# Reading an Antibody Interface on a NifU-Family Protein

The target is a SUF system NifU-family Fe-S cluster assembly protein from Microbacteriaceae, a family that helps build iron-sulfur clusters. The binder is an antibody Fv: a heavy chain (H:) and a light chain (L:), numbered sequentially along each chain. Residues without a prefix belong to the target. Structures and binding effects here are all computed; nothing was measured.

Target sequence: MSGLDDLYRELILDHSRDPQGKGDPSAEAHSHHELNPSCGDEITMGATVDESGEIASLHWEGQGCSISMASASVMSDLLAGATRDDALARIDEFREMLRSRGSIEPSERLEDAAAFQGVAKYVMRIKCAMLGWVALEACLKESAAA

Starting design: VH: EVQLEQSGAELMKPGASVKISCKATGYKIINYNIEWIKQRPGHSLEWIGEIFPPVGETYYNEKVKGKVTFTADASSNTAYMQLSSLTSEDSAVYYCARSDYDDNYWGQGTTLTVSS VL: DIELTQSPATLSVTPGDSVSLSCRASQSVDDYLHWYQQKSHESPRLLIKYATTLESGIPSRFSGSGSGTDFTLSINSVETEDFGVYFCQQEDNFPYTFGGGTKLDIK

Co-folded model of the target and the binder:
């Protein structure tokens, strides 16, 4: 387990330094802004769902701690091209993993996002980890109403 | 057994700098957050900020911007808080603490007196 | 900054009494509210985390309730070792803040 913990740290740091999906969210069909009240981090997420119900593109920008930025980056890699319904289900799985504070085994469907299980026991970091996922959830729910 | 041992009391003059240490035993300090808290006589507890070594982040209360710097040293297993440009308002007891959902540990406190 | 207002400021009781200490937040902090006890010349000691969860090793006579803006620490059958100052602390928004404290005097 100790070697896996080191891998989690390296993955998080790599994503914070080279974030995936970072770009202009205003060009997307739906955008939502989220603020992390614990530390003041913020993310604006934009997403466009195509006619088949798949996420055709997503882009986000924001500023904040390495956890917030890395989590949005990992989410972007995981969920780009997923169907709206599958993405919403994985967002729920990610939320459940964090709310368990590491007590449940993360779904294999979370792939690299499972690395954030290790930060869930740091109370102030759960909100950081969820920030981009909540913003994308809002985009996806809005797309379904349209 | 987890313990946070802080450096001893300091008597300083205005304008000086001081570095307060917080040495951990029973765990690796680089793997957990460390918070710093100030308590002036006659005042409540005041959160100064935190260092989160696993990803190298620091976060400071706006009230101490430019006055305080946090560091952590893995080789000595010690966290540090440096205060600069000391004034009498910096006279207080300073605590380091490690807190997460499972665990809550506090240092014994370091008394800083700034007197001209 | 989120202001936490504690009342009463001081409470004098006889061992065996039951008491309630109040903490009110200037805006909702959900359940990100903790209670500490501080005895003279000692570091604060966590009693209750997340409004209602009793910290390991804390006697069951302590309990916490509330959410949002109004929180209560209850002590059933106060004992002489319970004297000290009680602080609430929020960790919902930066900067994290503490209440002004309630001093519990045991007679």
């Amino acid at each position: 387990m100790s070697g896996l913990d080191d891998l989690y740290r390296e993955l998080i740091l790599d994503h914070s330094r080279d974030p995936q999906g970072k770009g202009d969210p205003s060009a997307e069909a739906h955008s939502h802004h989220e603020l992390n009240p614990s530390c003041g981090d913020e993310i604006t997420m934009g997403a466009t769902v195509d006619e088949s119900g798949e996420i055709a593109s997503l882009h986000w920008e924001g500023q904040g701690c390495s956890i917030s930025m890395a989590s949005a980056s990992v989410m972007s890699d995981l969920l780009a091209g997923a169907t709206r319904d599958d993405a919403l289900a994985r967002i729920d799985e990610f939320r459940e993993m964090l709310r368990s504070r590491g007590s449940i085994e993360p779904s294999e469907r979370l792939e690299d996002a499972a690395a954030f299980q290790g930060v869930a026991k740091y109370v102030m970091r759960i909100k950081c980890a969820m920030l981009g996922w909540v913003a994308l959830e809002a985009c996806l729910k809005e797309s379904a109403a349209a | 057994e987890v313990q946070l041992e802080q450096s001893g009391a300091e008597l300083m003059k205005p304008g000086a700098s001081v570095k307060i240490s917080c040495k951990a035993t029973g765990y690796k300090i680089i793997n957990y957050n460390i918070e710093w808290i100030k308590q002036r006589p006659g005042h409540s507890l005041e959160w100064i900020g935190e260092i989160f070594p696993p990803v190298g982040e620091t976060y400071y209360n706006e009230k101490v911007k430019g006055k305080v710097t946090f560091t952590a040293d893995a080789s000595s297993n010690t966290a540090y808080m440096q205060l600069s440009s000391l004034t009498s308002e910096d006279s207080a007891v300073y605590y380091c603490a490690r807190s997460d959902y499972d665990d809550n540990y506090w240092g014994q406190g370091t008394t800083l007196t700034v007197s001209s | 900054d989120i202001e936490l207002t504690q009342s009463p400021a001081t409470l004098s009781v006889t061992p065996g009494d039951s008491v309630s200490l109040s903490c009110r937040a200037s805006q909702s902090v959900d359940d990100y509210l903790h209670w500490y006890q501080q005895k003279s010349h000692e570091s604060p000691r966590l009693l209750i985390k997340y409004a209602t969860t009793l910290e390991s090793g804390i006697p069951s006579r302590f309990s916490g309730s509330g959410s949002g803006t109004d929180f209560t620490l209850s002590i059933n059958s106060v004992e002489t070792e319970d004297f000290g100052v009680y602080f609430c602390q929020q960790e919902d928004n930066f900067p994290y803040t503490f209440g002004g404290g309630t001093k519990l005097d045991i007679k």

In the starting model, the heavy chain covers most of the site. H:N31 hydrogen-bonds to R9, and H:E50 forms a salt bridge with R125. H:F52 and H:V55 lie against a greasy patch around I12 and I67, while H:E57 hydrogen-bonds to S66. H:D100 and H:Y101 reach K121 and its neighbours. The light chain adds L:Y32 and L:Y50 against V123, and L:D92 in a salt bridge with K127.

Each mutant below is built on the baseline, the best design so far. Try to answer each problem before reading its solution.

## Heavy-chain loops H2 and H3

Problem: What verdict would you give H:F52->R + H:E57->L + H:Y101->F for binding the target?

Solution: Unfavourable; predicted binding goes down, and the baseline stays. The edits remove an aromatic ring beside I67, Y122 and R125, an acid hydrogen-bonded to S66, and a tyrosine hydroxyl near R101. The model cannot place the new side chains reliably. Putting a positive charge near R125 may hurt, but the three effects cannot be separated.

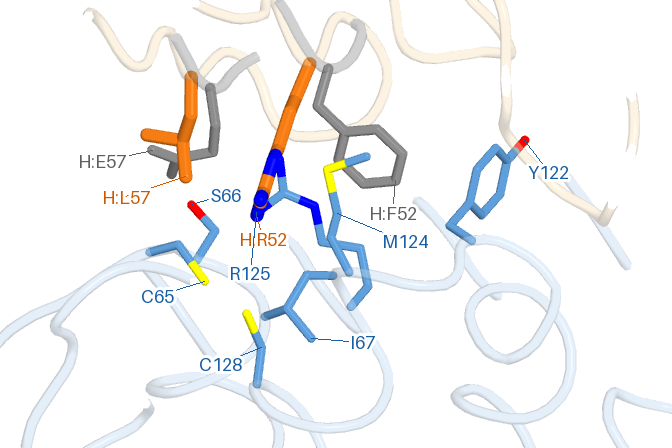
H:F52->R and H:E57->L laid onto the earlier design's pose, near C65, S66, I67, Y122 and R125; the old side chains are gray, the new ones orange and the target's blue. Only one of the repeated predictions is pictured each time, with dashes for its possible hydrogen bonds; only those that persist from model to model count as bonds in the text.

Problem: I only have budget for variants that improve binding. Does H:D100->R qualify?

Solution: It doesn't; binding is predicted to go down, so the edit is dropped. H:D100 sits against K121 and Y122. The arginine's position is uncertain, but a likely reason is charge: an acid suits lysine, and a second positive group does not.

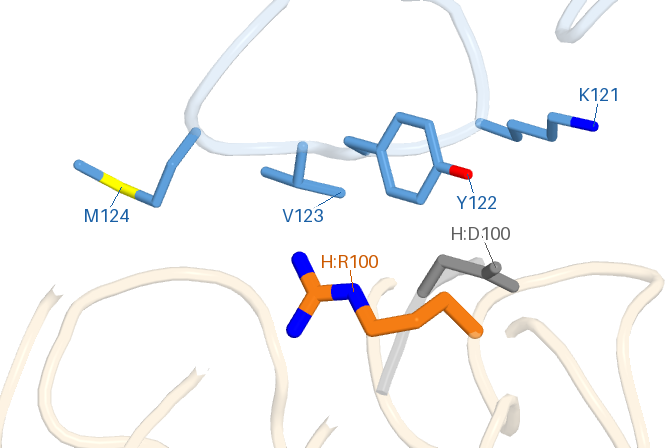
H:D100->R beside K121, Y122, V123 and M124.

Problem: Is the H:E50->G variant predicted to strengthen or weaken binding to the target?

Solution: Neither; predicted binding stays about the same, and the baseline is kept. Glycine loses the salt bridge with R125, but in the model H:E57 forms one with R125 instead. That replacement may explain the flat result, even though H:V55 also gives up contacts with L13 and I67.

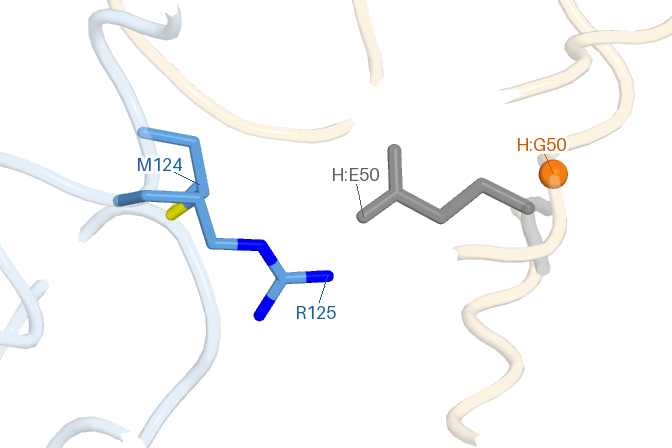
H:E50->G, with M124 and R125.

Problem: How would you judge H:Y101->L for binding the target?

Solution: Neutral; predicted binding is flat, and the baseline is unchanged. H:Y101 rests on R101 and shares a backbone-to-backbone hydrogen bond with K121. Leucine loses that bond but touches both R101 and K121. The added nonpolar contact may offset the loss.

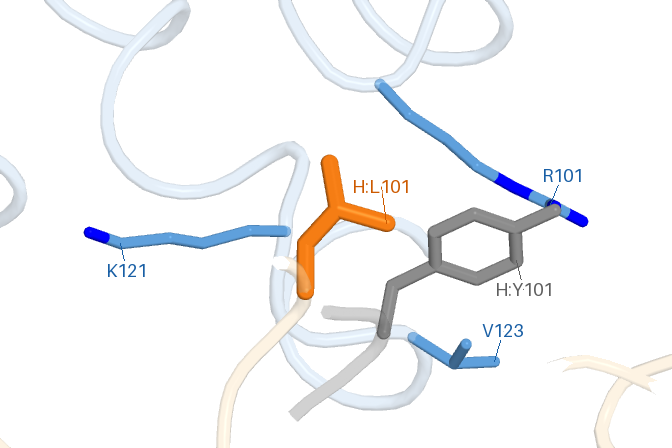
H:Y101->L, with R101, K121 and V123.

## Heavy-chain positions 33 and 50

Problem: If only improvements are worth paying for, does H:N33->F make the list?

Solution: It qualifies; predicted binding goes up by a large margin, and this mutant becomes the baseline. H:N33 in loop H1 only grazes Y122. Phenylalanine lies against both Y122 and R125, and H:Y59 and H:D102 gain contacts nearby. H:F52 loses Y122 and H:V55 loses I67. An aromatic ring plausibly suits a tyrosine beside an arginine better than a small polar amide does.

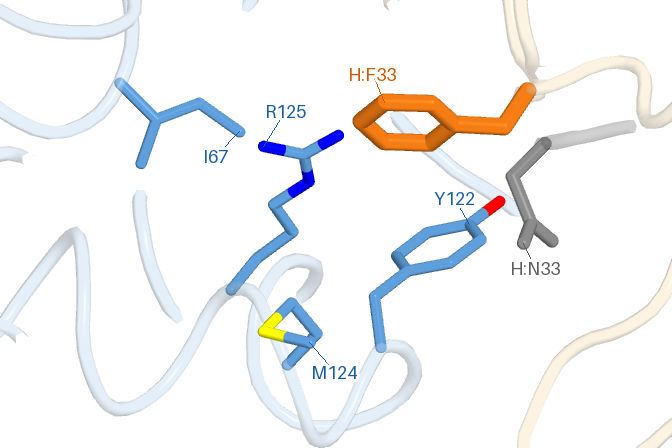
H:N33->F, with I67, Y122, M124 and R125.

Problem: Would H:E50->F be expected to strengthen binding or weaken it?

Solution: Weaken it, and by a large margin in the prediction; the edit is not kept. H:E50 pairs with R125, and the model finds no reliable place for the phenylalanine. Since glycine at this position was roughly neutral, losing the charge alone is a poor explanation. The ring's bulk is the likelier problem.

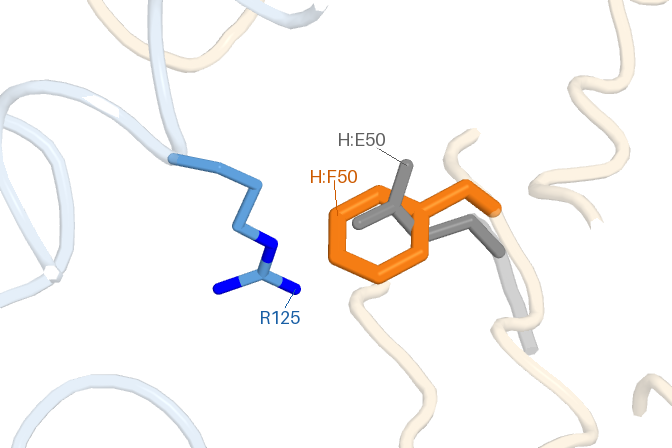
H:E50->F, with R125.

## The light chain

Problem: What is your verdict on L:Y32->F for binding the target?

Solution: Neutral; binding is predicted to hold level, and the baseline stays. Both side chains rest on V123, and the edit removes only a hydroxyl. A nonpolar valine probably has little use for that group. A new salt bridge between H:K28 and D6 brings no visible gain.

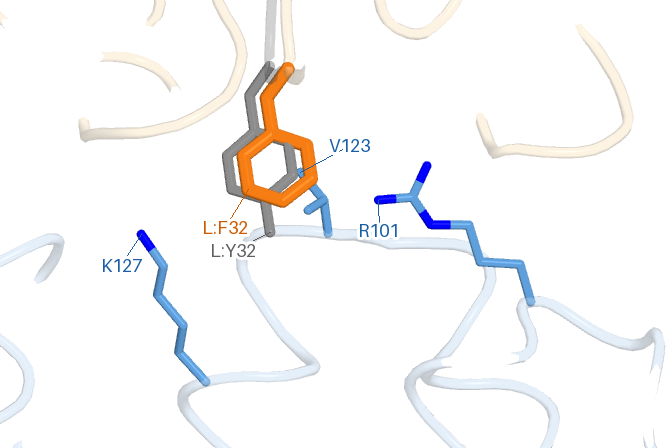
L:Y32->F, with R101, V123 and K127.

Problem: The budget covers only better binders. Does L:Y50->R + L:F94->P + L:Y96->V qualify?

Solution: It doesn't; predicted binding goes down, and the baseline is retained. L:Y50 touches V123, whereas arginine ends up against R101, which carries the same charge. L:F94 shares a backbone-to-backbone hydrogen bond with S38 and covers C39, M124 and R125; proline loses that bond and keeps only M124, adding S38. Valine at 96 still meets M124, as tyrosine did. Repulsion and lost aromatic surface both fit, but the edits came together, so neither can be singled out.

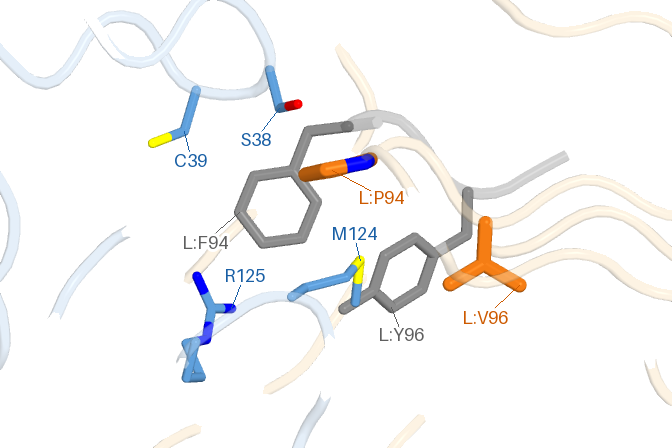
L:F94->P and L:Y96->V, with S38, C39, M124 and R125.

## The H1 tip and its surroundings

Problem: Does the model expect H:N31->S + H:S99->V + L:N93->T to strengthen or weaken binding?

Solution: Strengthen it; predicted binding goes up, and all three edits join the baseline. At 31, both residues share a backbone-to-backbone hydrogen bond with L4, and serine's side chain adds another to L4's backbone. H:S99 and its valine replacement only brush Y122. L:N93 hydrogen-bonds to S38; threonine keeps the contact but not the bond. Elsewhere, H:Y59 and H:D102 lose contacts. The contacts do not clearly explain the gain, and no single edit can claim it.

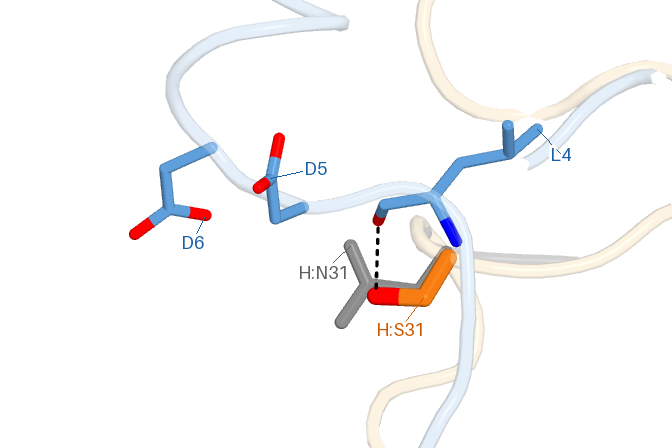
H:N31->S, with L4, D5 and D6.

Problem: What verdict would you give H:I30->L?

Solution: Neutral; binding is predicted to be flat, and the edit is not carried forward. H:I30 leans on R9, while leucine makes no lasting contact. The two are similar in size and greasiness, and the lost contact with a charged residue was probably worth little.

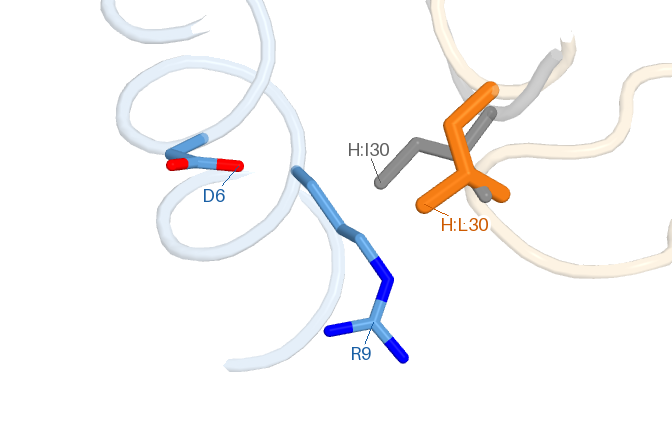
H:I30->L, with D6 and R9.

## The H2 tip and the greasy patch

Problem: Is H:V55->G worth buying if only predicted improvements count?

Solution: It qualifies; predicted binding goes up, and glycine enters the baseline. H:V55 touches I12 and L13, while glycine merely skims Y8. This looks like a loss, yet H:I30 now contacts D5, including through a backbone-to-backbone hydrogen bond, and H:F33 reaches L4. Perhaps a smaller residue lets loop H1 settle closer, though contacts from H:F52, H:P54 and H:E57 are also lost.

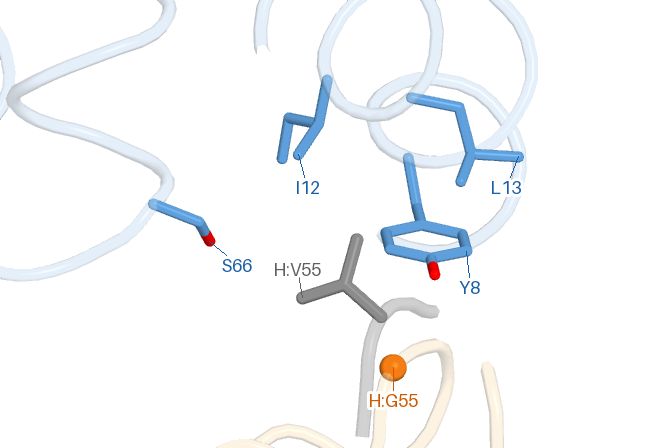
H:V55->G, with Y8, I12, L13 and S66.

Problem: Should H:K28->D + H:G55->F + H:N104->T strengthen or weaken binding?

Solution: Weaken it, by prediction; the baseline stands. Phenylalanine at 55 covers I12, L13 and S66, but H:I30 loses D5 and H:F33 loses L4. Positions 28 and 104 make no lasting contact before or after. Bulk at 55 may push loop H1 away, although the other two edits cannot be cleared.

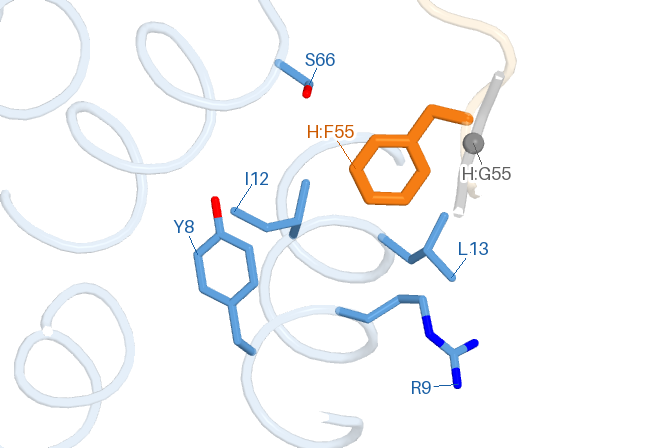
H:G55->F, with Y8, R9, I12, L13 and S66.

Problem: What would you conclude about H:E57->S for binding the target?

Solution: Unfavourable; predicted binding goes down sharply, and the edit is rejected. Serine keeps glutamate's contact with C65 and both its hydrogen bonds to S66, so the local contacts do not explain the drop. H:I30 and H:F33 do lose D5 and L4. The missing negative charge, in a region containing R125, is a possible cause.

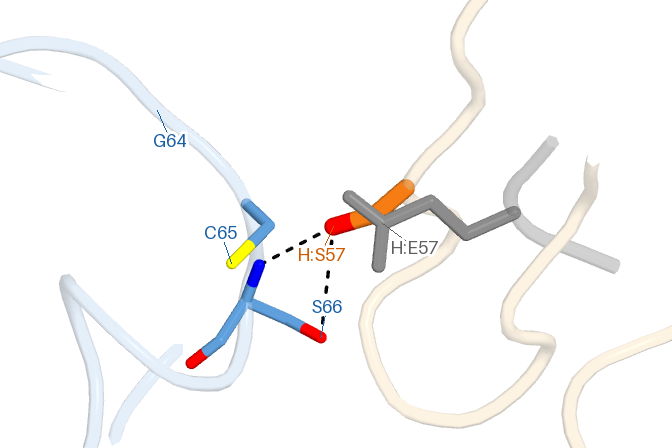
H:E57->S, with G64, C65 and S66.

Problem: Only improvements can be funded. Does H:F52->L get through?

Solution: It doesn't; binding is predicted to go down, and the baseline is unchanged. H:F52 now spans L4, Y8 and I12, while leucine touches only L4. Loop H1 also shifts its contacts, with H:I30 moving from D5 to R9. The smaller, non-aromatic side chain probably covers too little of this patch.

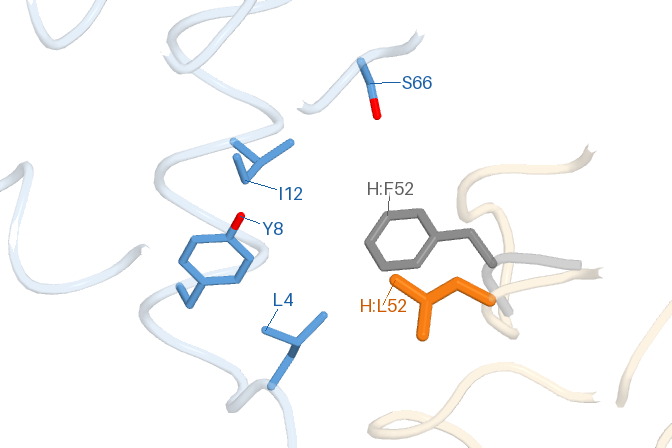
H:F52->L, with L4, Y8, I12 and S66.

## Position 33 and nearby tyrosines

Problem: Is H:F33->V predicted to make binding stronger or weaker?

Solution: Weaker, by a large margin; the baseline keeps its phenylalanine. H:F33 covers L4, Y122 and R125, with a backbone hydrogen bond to Y122. Valine keeps that bond but touches only Y122, and H:F52 loses Y8 and I12. Losing the ring's broad surface is the likely reason.

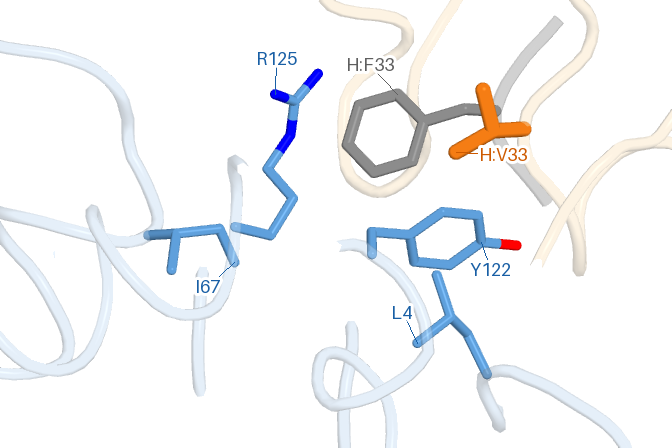
H:F33->V, with L4, I67, Y122 and R125.

Problem: What verdict does H:F33->V + H:Y59->W + H:D102->Y deserve?

Solution: Unfavourable; predicted binding goes down, and the baseline stays in place. Valine again loses L4 and R125. Tyrosine at 102 contacts R101 and K121 and hydrogen-bonds to R101's backbone, where aspartate only grazed K121. Tryptophan at 59, like tyrosine, makes no lasting contact. The drop is smaller than with valine alone, so the added edits may compensate in part, but not enough.

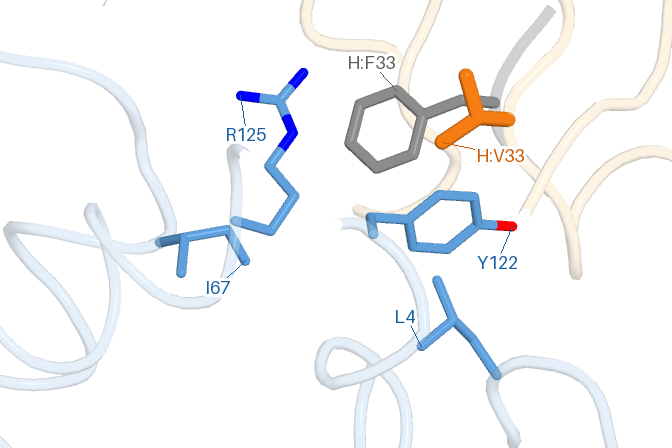
H:F33->V in the triple mutant, with L4, I67, Y122 and R125.

## The design that stands

The best design overall is the H:V55->G mutant, which also carries H:N33->F, H:N31->S, H:S99->V and L:N93->T. Its binding is predicted to be far better than the starting design's.

Final design: VH: EVQLEQSGAELMKPGASVKISCKATGYKIISYFIEWIKQRPGHSLEWIGEIFPPGGETYYNEKVKGKVTFTADASSNTAYMQLSSLTSEDSAVYYCARVDYDDNYWGQGTTLTVSS VL: DIELTQSPATLSVTPGDSVSLSCRASQSVDDYLHWYQQKSHESPRLLIKYATTLESGIPSRFSGSGSGTDFTLSINSVETEDFGVYFCQQEDTFPYTFGGGTKLDIK

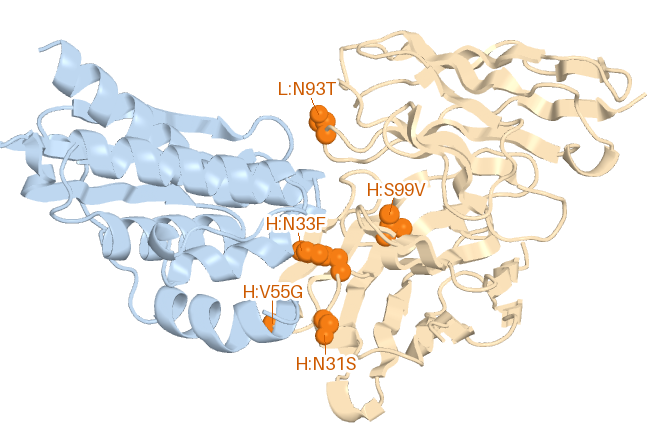
The whole final complex, with the target pale blue, the binder pale orange and the side chains that differ from the start shown as orange spheres.

## What this target wants from a binder

The predictions favor aromatic side chains at H:33 and H:52, facing L4, Y8, I12, Y122 and R125. Phenylalanine at 33 has the clearest support: gaining it helps greatly, and swapping it for valine hurts.

They also favor acids near the target's positive residues. Keep glutamate at H:57 and aspartate at H:100. H:E50 pairs with R125, yet glycine is tolerated there and phenylalanine is not. L:D92 pairs with K127 but was never varied.

At H:55, glycine is preferred to valine; phenylalanine did poorly there, though only alongside other edits. H:101 accepts leucine, H:30 accepts leucine and L:32 accepts phenylalanine, all with little predicted change. L:50, L:94 and L:96 are best left aromatic, with the caution that they were changed only together.

Avoid adding positive charge near R101, K121 or R125, and avoid bulk at H:50. Above all, don't judge an edit by its own contacts alone: H:E57->S keeps them and fares badly in the predictions, while H:V55->G loses them and fares well.